Interviewer: The target is a putative phage-related DNA-binding protein from Burkholderiaceae: MHRHVDTLPEVGHSRWRQIAPFVGVCRETWRKLCLSGRAPQPIQLSPRCTVWKNTEIHRYLSDPLRYRDG

The starting binder is an antibody Fv: VH: EVQLVQSGAEVKKPGSSVKVSCKASGGTLSNYYISWVRQAPGQGLEWMGGILQALGATNYAQKFQGRVTITADESTSTAYMELSSLRSEDTAVYYCARARLGFGQLFDSWGQGTLVTVSS VL: NFMLTQPHSVSESPGKTVTISCTRSSGDIDWQYVYWYQQRPGSAPTTVIYRDSNRPSGVPDRFSGSIDSSSNSASLTISGLKTEDEADYYCQSFESDLFYLVFGGGTKLTVL

Predicted complex (target, then binder):
């Protein structure tokens, strides 16, 4: 599967490695933002598989400073 | 059209520090990632670190951890890179570059470069 | 921790096609995007390919990028080679957990 598109996919879910190029922070910073509601809430599919909903990532990317979960 | 304008060339002694500025002219640093990349004479590109200015979040290459400090001033649209404990091998051209996050680290502007010479 | 290995130099005649390789030493090339930069002497780099195969506005379509998972490598291909393409070319990817950028060593393209 080739990951290159103009942007992150609009639907579905993405893992951290797919998100990282678009958000410009390390994983720990992303985790803290998510915990504080300033980035999308993670969905834990299993103990080793965390994903984020692509529609919420796009909401975040449109205005990171003003994003709030919900 | 955005231009990144860097401060002028510097000549420094070993053991001192240098602080290079990078000002966005005709644009902003908000919602951009600013990277600092250096190039020693005749050598390749070497990433030093960067900052997501809106959040104050920094990342540093391990080689420079402890010697580099990257900051940004939103009110002046200026980023700064300070490198301390300079050595002769730090002689290089230092570039800043700006990337919008929504395009996955596409650097859309590079500064003109700042030559820092560390002479004994 | 990983390295990106490029050939030190390549050369080819005007009008021909050249391919510059970029091999990742560890981790999967497919997991992280690859970027390509052109740098002419005395100038700042410019982006010619982003996120594996996309061209910024103003970059001719004779520049293309590709990924080969089986060899864990990326390639920059320049067709219809022109003398103005003579430059240094760098690939770049990143480590996502700590978020830091890694550049390849660079390739000097000579157009004969």
């Amino acid at each position: 599967m080739h990951r290159h598109v103009d942007t992150l996919p609009e639907v579905g879910h993405s893992r951290w490695r797919q998100i990282a190029p678009f958000v410009g922070v390390c994983r720990e910073t992303w985790r803290k933002l998510c915990l504080s509601g300033r980035a999308p809430q993670p969905i834990q599919l299993s103990p080793r598989c965390t994903v984020w909903k692509n529609t919420e990532i796009h909401r975040y990317l449109s205005d990171p400073l003003r994003y709030r979960d919900g | 059209e955005v231009q990144l304008v860097q401060s002028g060339a510097e000549v420094k002694k070993p053991g001192s520090s240098v602080k290079v500025s990078c000002k966005a002219s005709g644009g902003t640093l908000s919602n951009y990632y600013i990277s600092w990349v250096r190039q020693a004479p005749g050598q390749g590109l070497e990433w030093m670190g960067g900052i997501l200015q809106a959040l104050g979040a920094t990342n540093y290459a391990q080689k420079f951890q402890g010697r580099v400090t990257i900051t940004a001033d939103e009110s002046t649209s200026t980023a700064y890179m300070e490198l301390s404990s300079l050595r002769s091998e730090d002689t290089a051209v230092y570039y800043c570059a700006r990337a919008r996050l929504g395009f996955g680290q596409l650097f859309d502007s590079w500064g003109q470069g700042t030559l820092v010479t560390v002479s004994s | 921790n990983f390295m990106l290995t490029q050939p030190h130099s390549v050369s080819e005649s005007p009008g021909k096609t050249v391919t510059i390789s970029c091999t990742r030493s560890s981790g999967d090339i497919d997991w992280q995007y690859v970027y390509w930069y052109q740098q002419r002497p005395g100038s700042a780099p410019t982006t010619v390919i982003y996120r594996d195969s996309n061209r910024p506005s103003g970059v001719p379509d004779r520049f293309s990028g590709s990924i080969d998972s089986s060899s864990n490598s990326a390639s920059l291909t320049i067709s219809g080679l022109k003398t103005e393409d003579e430059a240094d070319y760098y690939c770049q990817s990143f480590e996502s957990d700590l978020f830091y950028l890694v550049f390849g060593g660079g390739t000097k393209l000579t157009v004969l």

How does it sit on the target?

Designer: It has no reliably placed position. Both the structures and the changes in binding here are computed predictions, not laboratory observations. Binder residues carry H: for the heavy chain or L: for the light chain, and target residues have no prefix. Numbering runs sequentially along each chain rather than following an antibody scheme.

Interviewer: What does L:S96→P, in CDR-L3, do?

Designer: It ranks about the same as the start, which remains the running best. Proline removes a hydroxyl and restricts the loop's backbone, but neither version settles on the target, so there are no dependable contacts to compare.

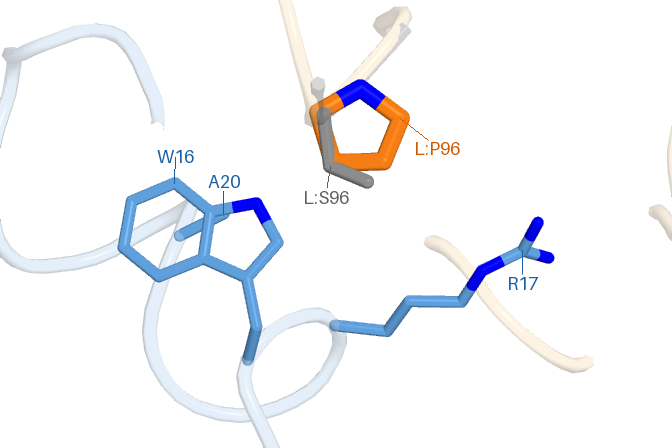
L:S96→P near target W16, R17 and A20, with the old side chain gray, the new one orange and target residues blue. Each close-up shows one of several predicted models, with close polar atoms joined by dashes; only those that persist from model to model count as bonds in the text.

Interviewer: And lysine there, L:S96→K?

Designer: That ranks worse, so serine stays. Lysine brings length and a positive charge, either of which might be unwelcome. With the placement uncertain before and after, contacts cannot tell us why.

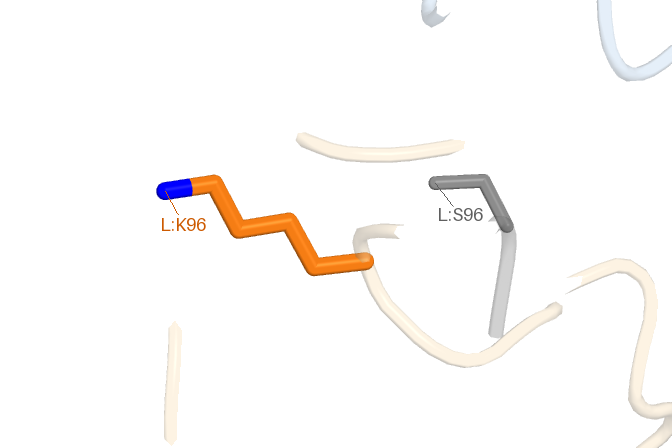
L:S96→K, with the old binder laid onto the new pose and no target residue close enough to draw.

Interviewer: What about L:W31→G, in CDR-L1?

Designer: It ranks far better and becomes the running best. The binder now takes up a defined position, with L:G31 just brushing target R17. Glycine offers almost nothing to pack with, so the likely benefit is that removing the bulky indole lets the loop approach the target or adopt a more suitable shape.

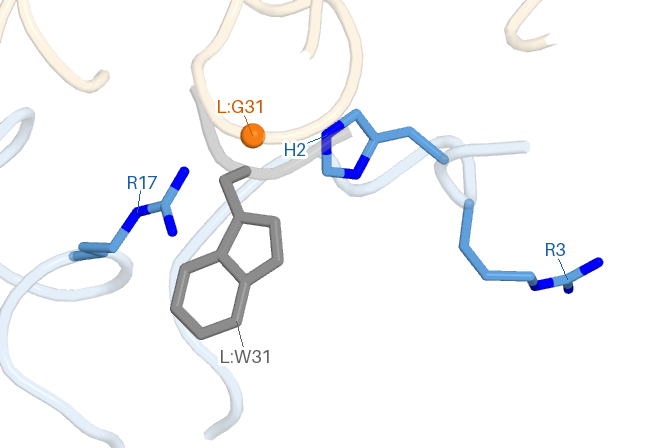
L:W31→G with target H2, R3 and R17.

Interviewer: How does H:A54→I fare in CDR-H2?

Designer: The ranking hardly moves, and alanine stays. Alanine only grazes target L65, whereas isoleucine packs against it, a natural pairing of nonpolar side chains. Elsewhere, though, L:D97 loses its hydrogen bond to target W16. The gain and the loss may offset each other.

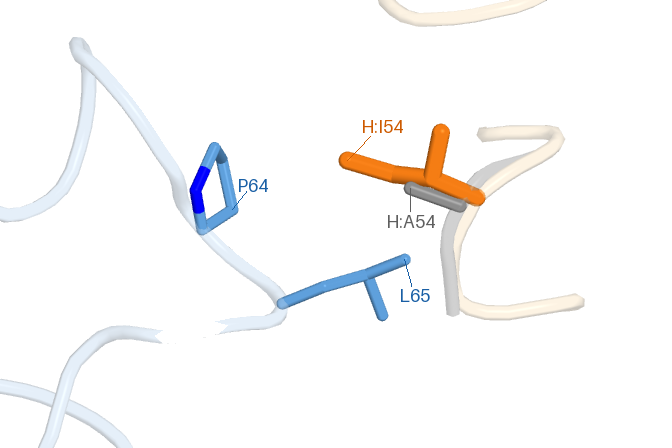
H:A54→I with target P64 and L65.

Interviewer: In CDR-H3, what happens with H:F103→P?

Designer: The variant ranks far worse and is dropped. Phenylalanine makes only marginal contact with target F22, yet with proline the whole binder loses its defined placement. Since the ring contributes so little contact, I suspect the backbone: proline limits its angles and removes its amide hydrogen, which could distort the loop.

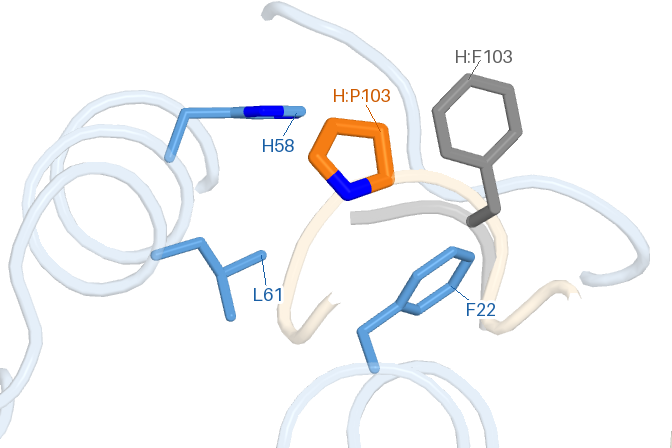
H:F103→P with target F22, H58 and L61.

Interviewer: And H:L101→G, in the same loop?

Designer: Also far worse, so leucine stays. It lightly touches target F22 and V23, and with glycine the complex has no dependable arrangement. Those light contacts alone hardly explain so large a drop. Glycine may both remove nonpolar cover from this patch and leave the loop too mobile.

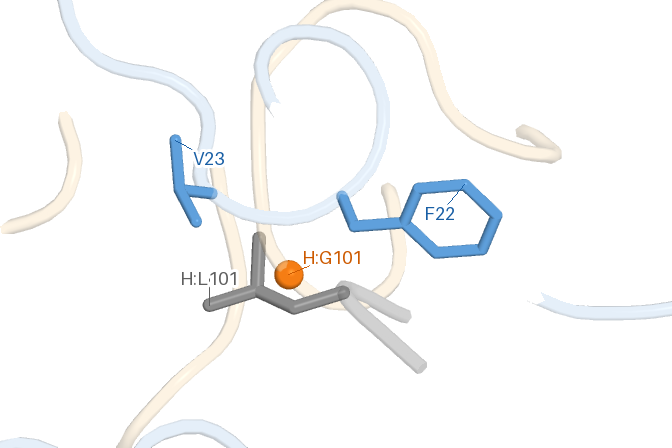
H:L101→G, with the variant laid onto the earlier design's pose beside target F22 and V23.

Interviewer: Back in CDR-L3, what comes of L:F94→L?

Designer: It ranks better and joins L:G31 in the running best. Phenylalanine rests against target P21, while leucine meets both A20 and P21. Elsewhere, H:L55 gains packing with target L65, L:Y33 with target F22, and H:N59 forms a hydrogen bond to the backbone of target G24. H:Q105 gives up a backbone-to-backbone bond with target P21. The smaller, branched side chain seems to fit this helical surface more closely, letting both chains reseat.

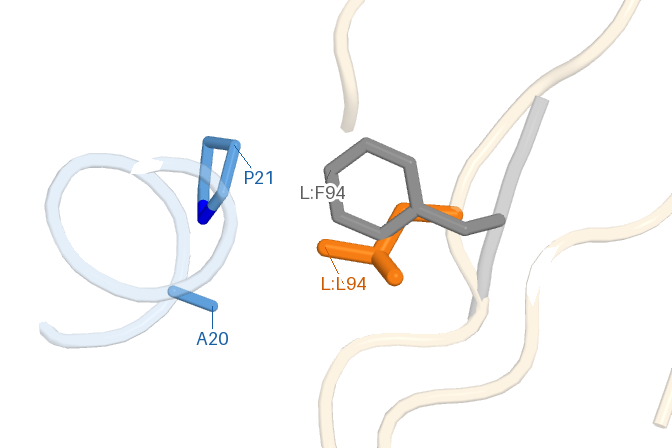
L:F94→L with target A20 and P21.

Interviewer: What does an aromatic ring do in CDR-H3, with H:L101→Y?

Designer: It ranks far worse, and leucine is kept. In the running best, leucine now nestles against target V23, L61 and P64. Tyrosine keeps those partners, adds packing with target Y60, and hydrogen bonds to Y60 and the V23 backbone. However, H:Y33 comes away from target G24, and H:L55 from target P64 and L65. My inference is that making room for the ring displaces its neighbours, so a residue can look richer in contacts while the whole interface suffers.

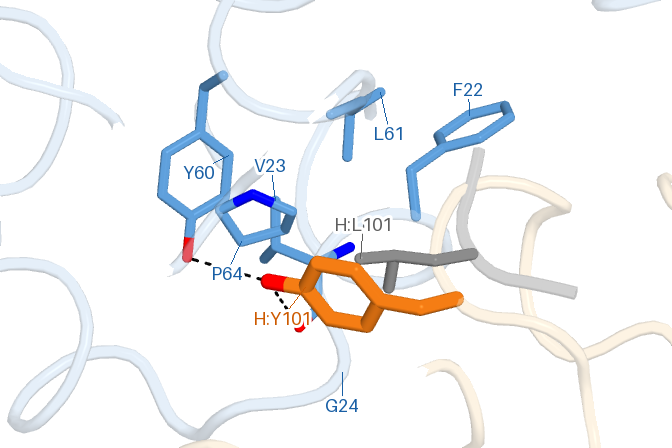
H:L101→Y with target F22, V23, G24, Y60, L61 and P64.

Interviewer: Where does L:Y33→A, in CDR-L1, land?

Designer: It ranks worse than the running best, which keeps its tyrosine. The ring lies against target P21 and F22, whereas alanine only skims target H4. L:S96 also loses its backbone hydrogen bond to target W16. New packing between H:L55 and target L33, and a hydrogen bond from L:D52 to H4, apparently fail to compensate. Proline and phenylalanine both pair well with an aromatic face, which a methyl group cannot supply.

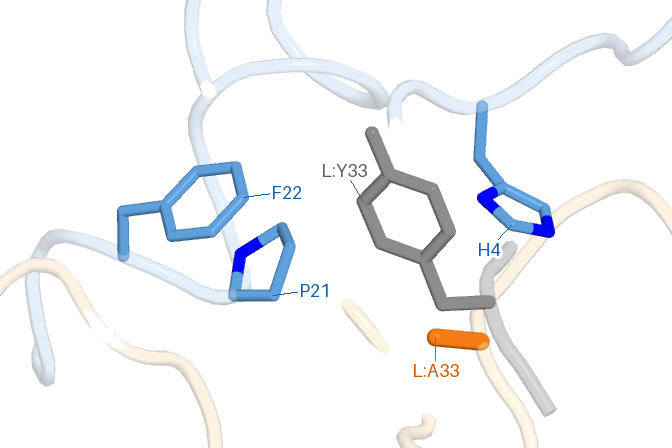
L:Y33→A with target H4, P21 and F22.

Interviewer: And its neighbour, L:Q32→D?

Designer: That ranks about level, so glutamine stays. Its hydrogen bond to the backbone of target R17 gives way to a faint touch from the shorter aspartate. H:L101 gains packing with target F22, and H:Q105 gains packing and a backbone-to-backbone bond with target P21. Against that, H:L55 leaves target P64, L:Y33 leaves F22, and H:N59 loses its bond to target G24. It looks like a roughly even exchange.

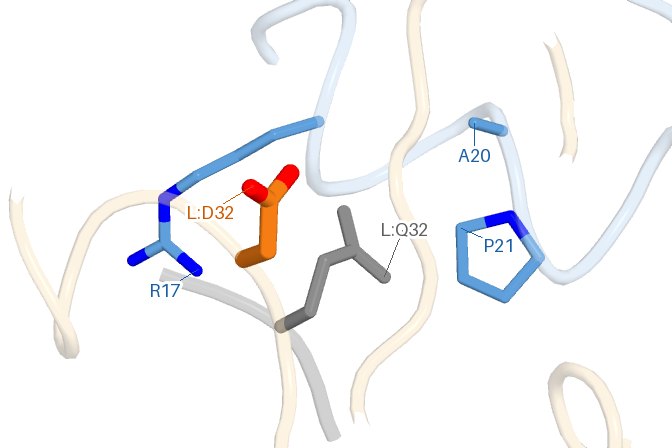
L:Q32→D with target R17, A20 and P21.

Interviewer: How about L:S96→G, in CDR-L3?

Designer: The swap ranks worse and is not kept. Serine's backbone hydrogen bonds to target W16, while glycine merely brushes W16 and A20. The bond from H:N59 to target G24 goes too, although H:L55 picks up target L33 and L:Y33 picks up target V5. Because the bond to W16 comes from the backbone, the side chain probably matters indirectly, by holding a loop shape that flexible glycine lets slip.

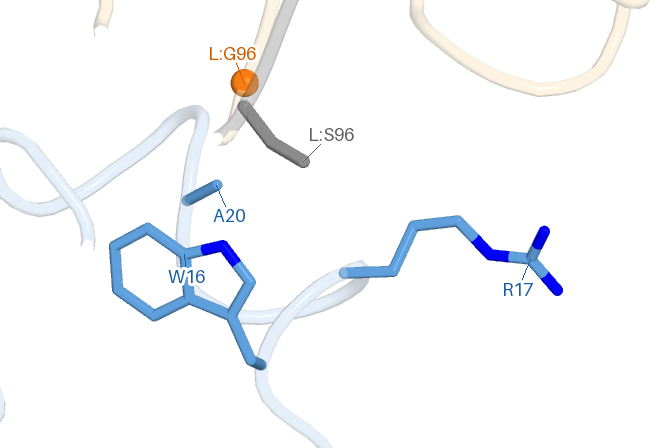
L:S96→G with target W16, R17 and A20.

Interviewer: What is the result of H:L106→P, in CDR-H3?

Designer: A far worse ranking, so leucine remains. It has no consistent contact with the target, yet with proline the binder can no longer be placed reliably. No lost contact of its own explains that. Leucine may support the loop from within, or proline may bend the backbone unfavorably.

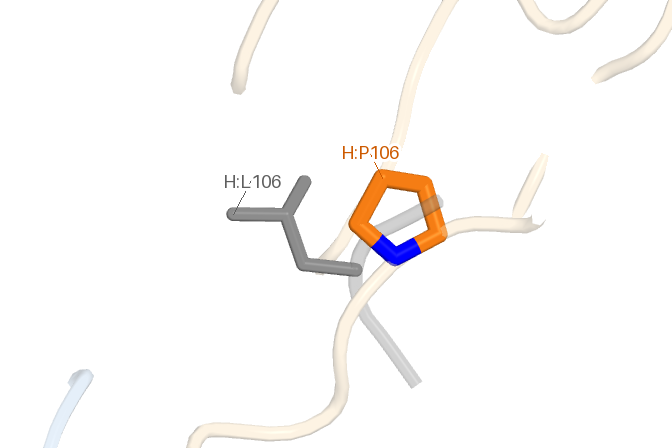
H:L106→P, with no target residue close enough to draw.

Interviewer: And a framework swap, L:Y50→R?

Designer: This too ranks far worse and is set aside. Tyrosine has no stable partner on the target, but the arginine variant lacks a settled pose. The position lies just before CDR-L2, and replacing a ring with a long, charged side chain could disturb the packing beneath the binding loops. The contacts leave that open.

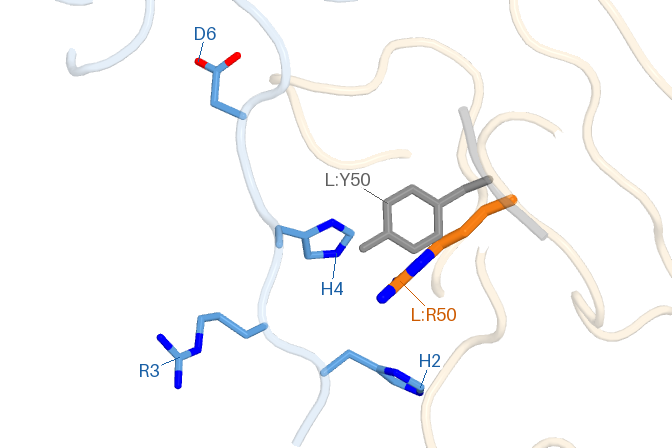
L:Y50→R with target H2, R3, H4 and D6.

Interviewer: How does L:F99→V do in CDR-L3?

Designer: It ranks far worse, leaving phenylalanine in place. The ring spreads across target G24, V25 and C26, and with valine the binder's position becomes uncertain. Valine is nonpolar too, so reach and shape probably matter: a broad, flat ring can cover a stretch of loop that a short, branched side chain cannot.

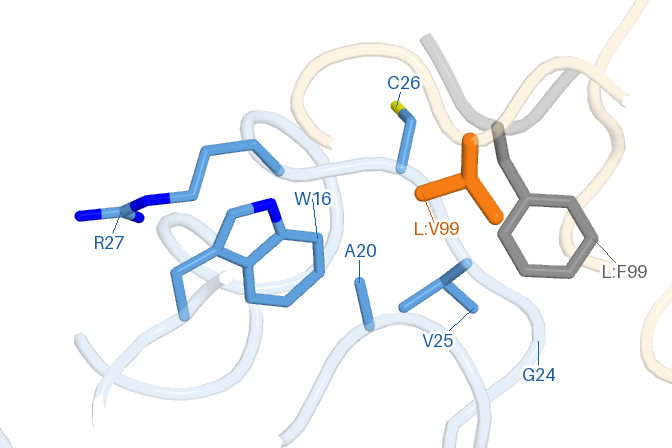
L:F99→V with target W16, A20, G24, V25, C26 and R27.

Interviewer: What about H:F103→S, in CDR-H3?

Designer: It ranks better and is carried into the running best. Serine, like phenylalanine, only grazes target F22, so the contact changes lie elsewhere. H:Q105 gains packing with target P21, L:D30 with target R3, and L:R51 hydrogen bonds to target T7. H:L55 loses target P64, and H:N59 its bond to target G24. A small polar residue may let the surrounding loops settle without imposing the backbone restrictions of proline.

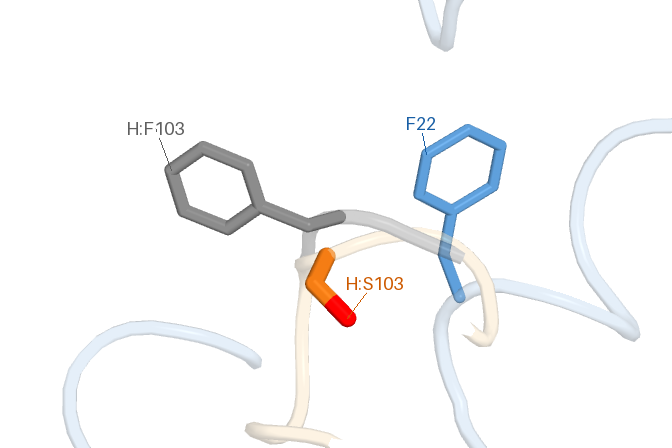
H:F103→S with target F22.

Interviewer: And L:Q32→Y, in CDR-L1?

Designer: That variant ranks far worse, so glutamine stays. Tyrosine packs against target R17 but gives up the hydrogen bond to its backbone. H:Q105 also loses its packing with target P21 and a hydrogen bond to that residue's backbone. Aspartate gives up the R17 bond at little cost, so the likelier problem is the ring's bulk disturbing the fit around P21.

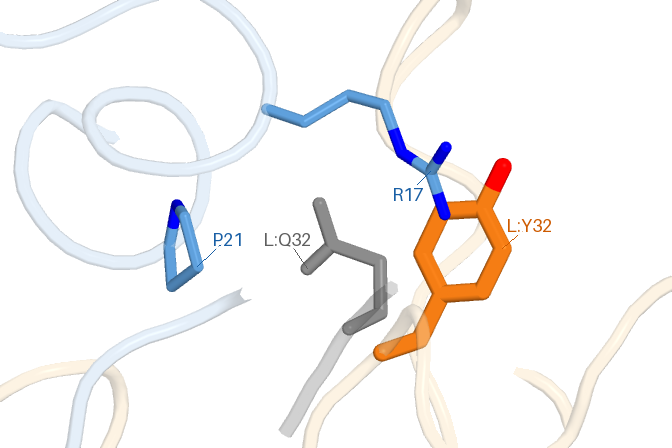
L:Q32→Y with target R17 and P21.

Interviewer: Which design ranks best overall?

Designer: The one combining L:W31→G, L:F94→L and H:F103→S. It ranks far better than the start, and its interface is predicted with confidence. Its sequence is: VH: EVQLVQSGAEVKKPGSSVKVSCKASGGTLSNYYISWVRQAPGQGLEWMGGILQALGATNYAQKFQGRVTITADESTSTAYMELSSLRSEDTAVYYCARARLGSGQLFDSWGQGTLVTVSS VL: NFMLTQPHSVSESPGKTVTISCTRSSGDIDGQYVYWYQQRPGSAPTTVIYRDSNRPSGVPDRFSGSIDSSSNSASLTISGLKTEDEADYYCQSLESDLFYLVFGGGTKLTVL

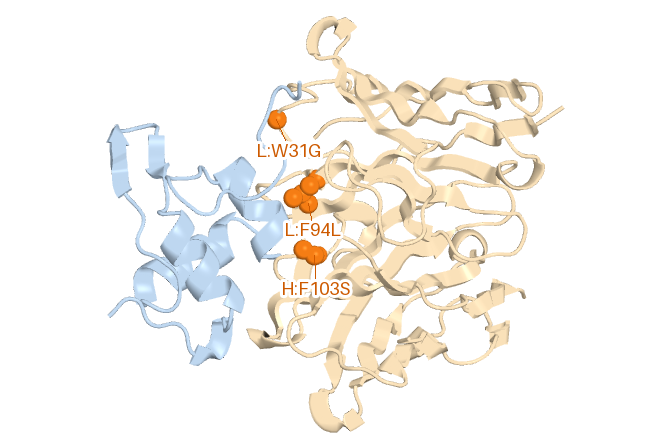
The whole final complex, with the target pale blue, the binder pale orange and side chains that differ from the start as orange spheres.

Interviewer: What does this target want from a binder?

Designer: The predictions favor close, nonpolar cover over target A20 to C26. That means leucine at L:94 against A20 and P21, an aromatic ring at L:33 against P21 and F22, and another at L:99 across G24 to C26. At H:101, a medium-sized leucine meets target V23, L61 and P64, and ranks far better than glycine or tyrosine.

Hydrogen bonds surround that core. H:G102, H:Q105, L:Q32 and L:D97 engage the target backbone at F22, P21, R17 and R27 respectively, and the backbone of L:S96 bonds to target W16. L:R51, L:D52 and L:N54 add polar contacts along target H4 to T7, though no swap tests them directly.

The predictions also favor small residues at two positions that scarcely touch the target: glycine at L:31 and serine at H:103. They count against a bulky ring at L:31 or L:32, lysine or glycine at L:96, and proline at H:103 or H:106. They favor keeping H:L106 and L:Y50, which may support the binding loops without steadily touching the target themselves.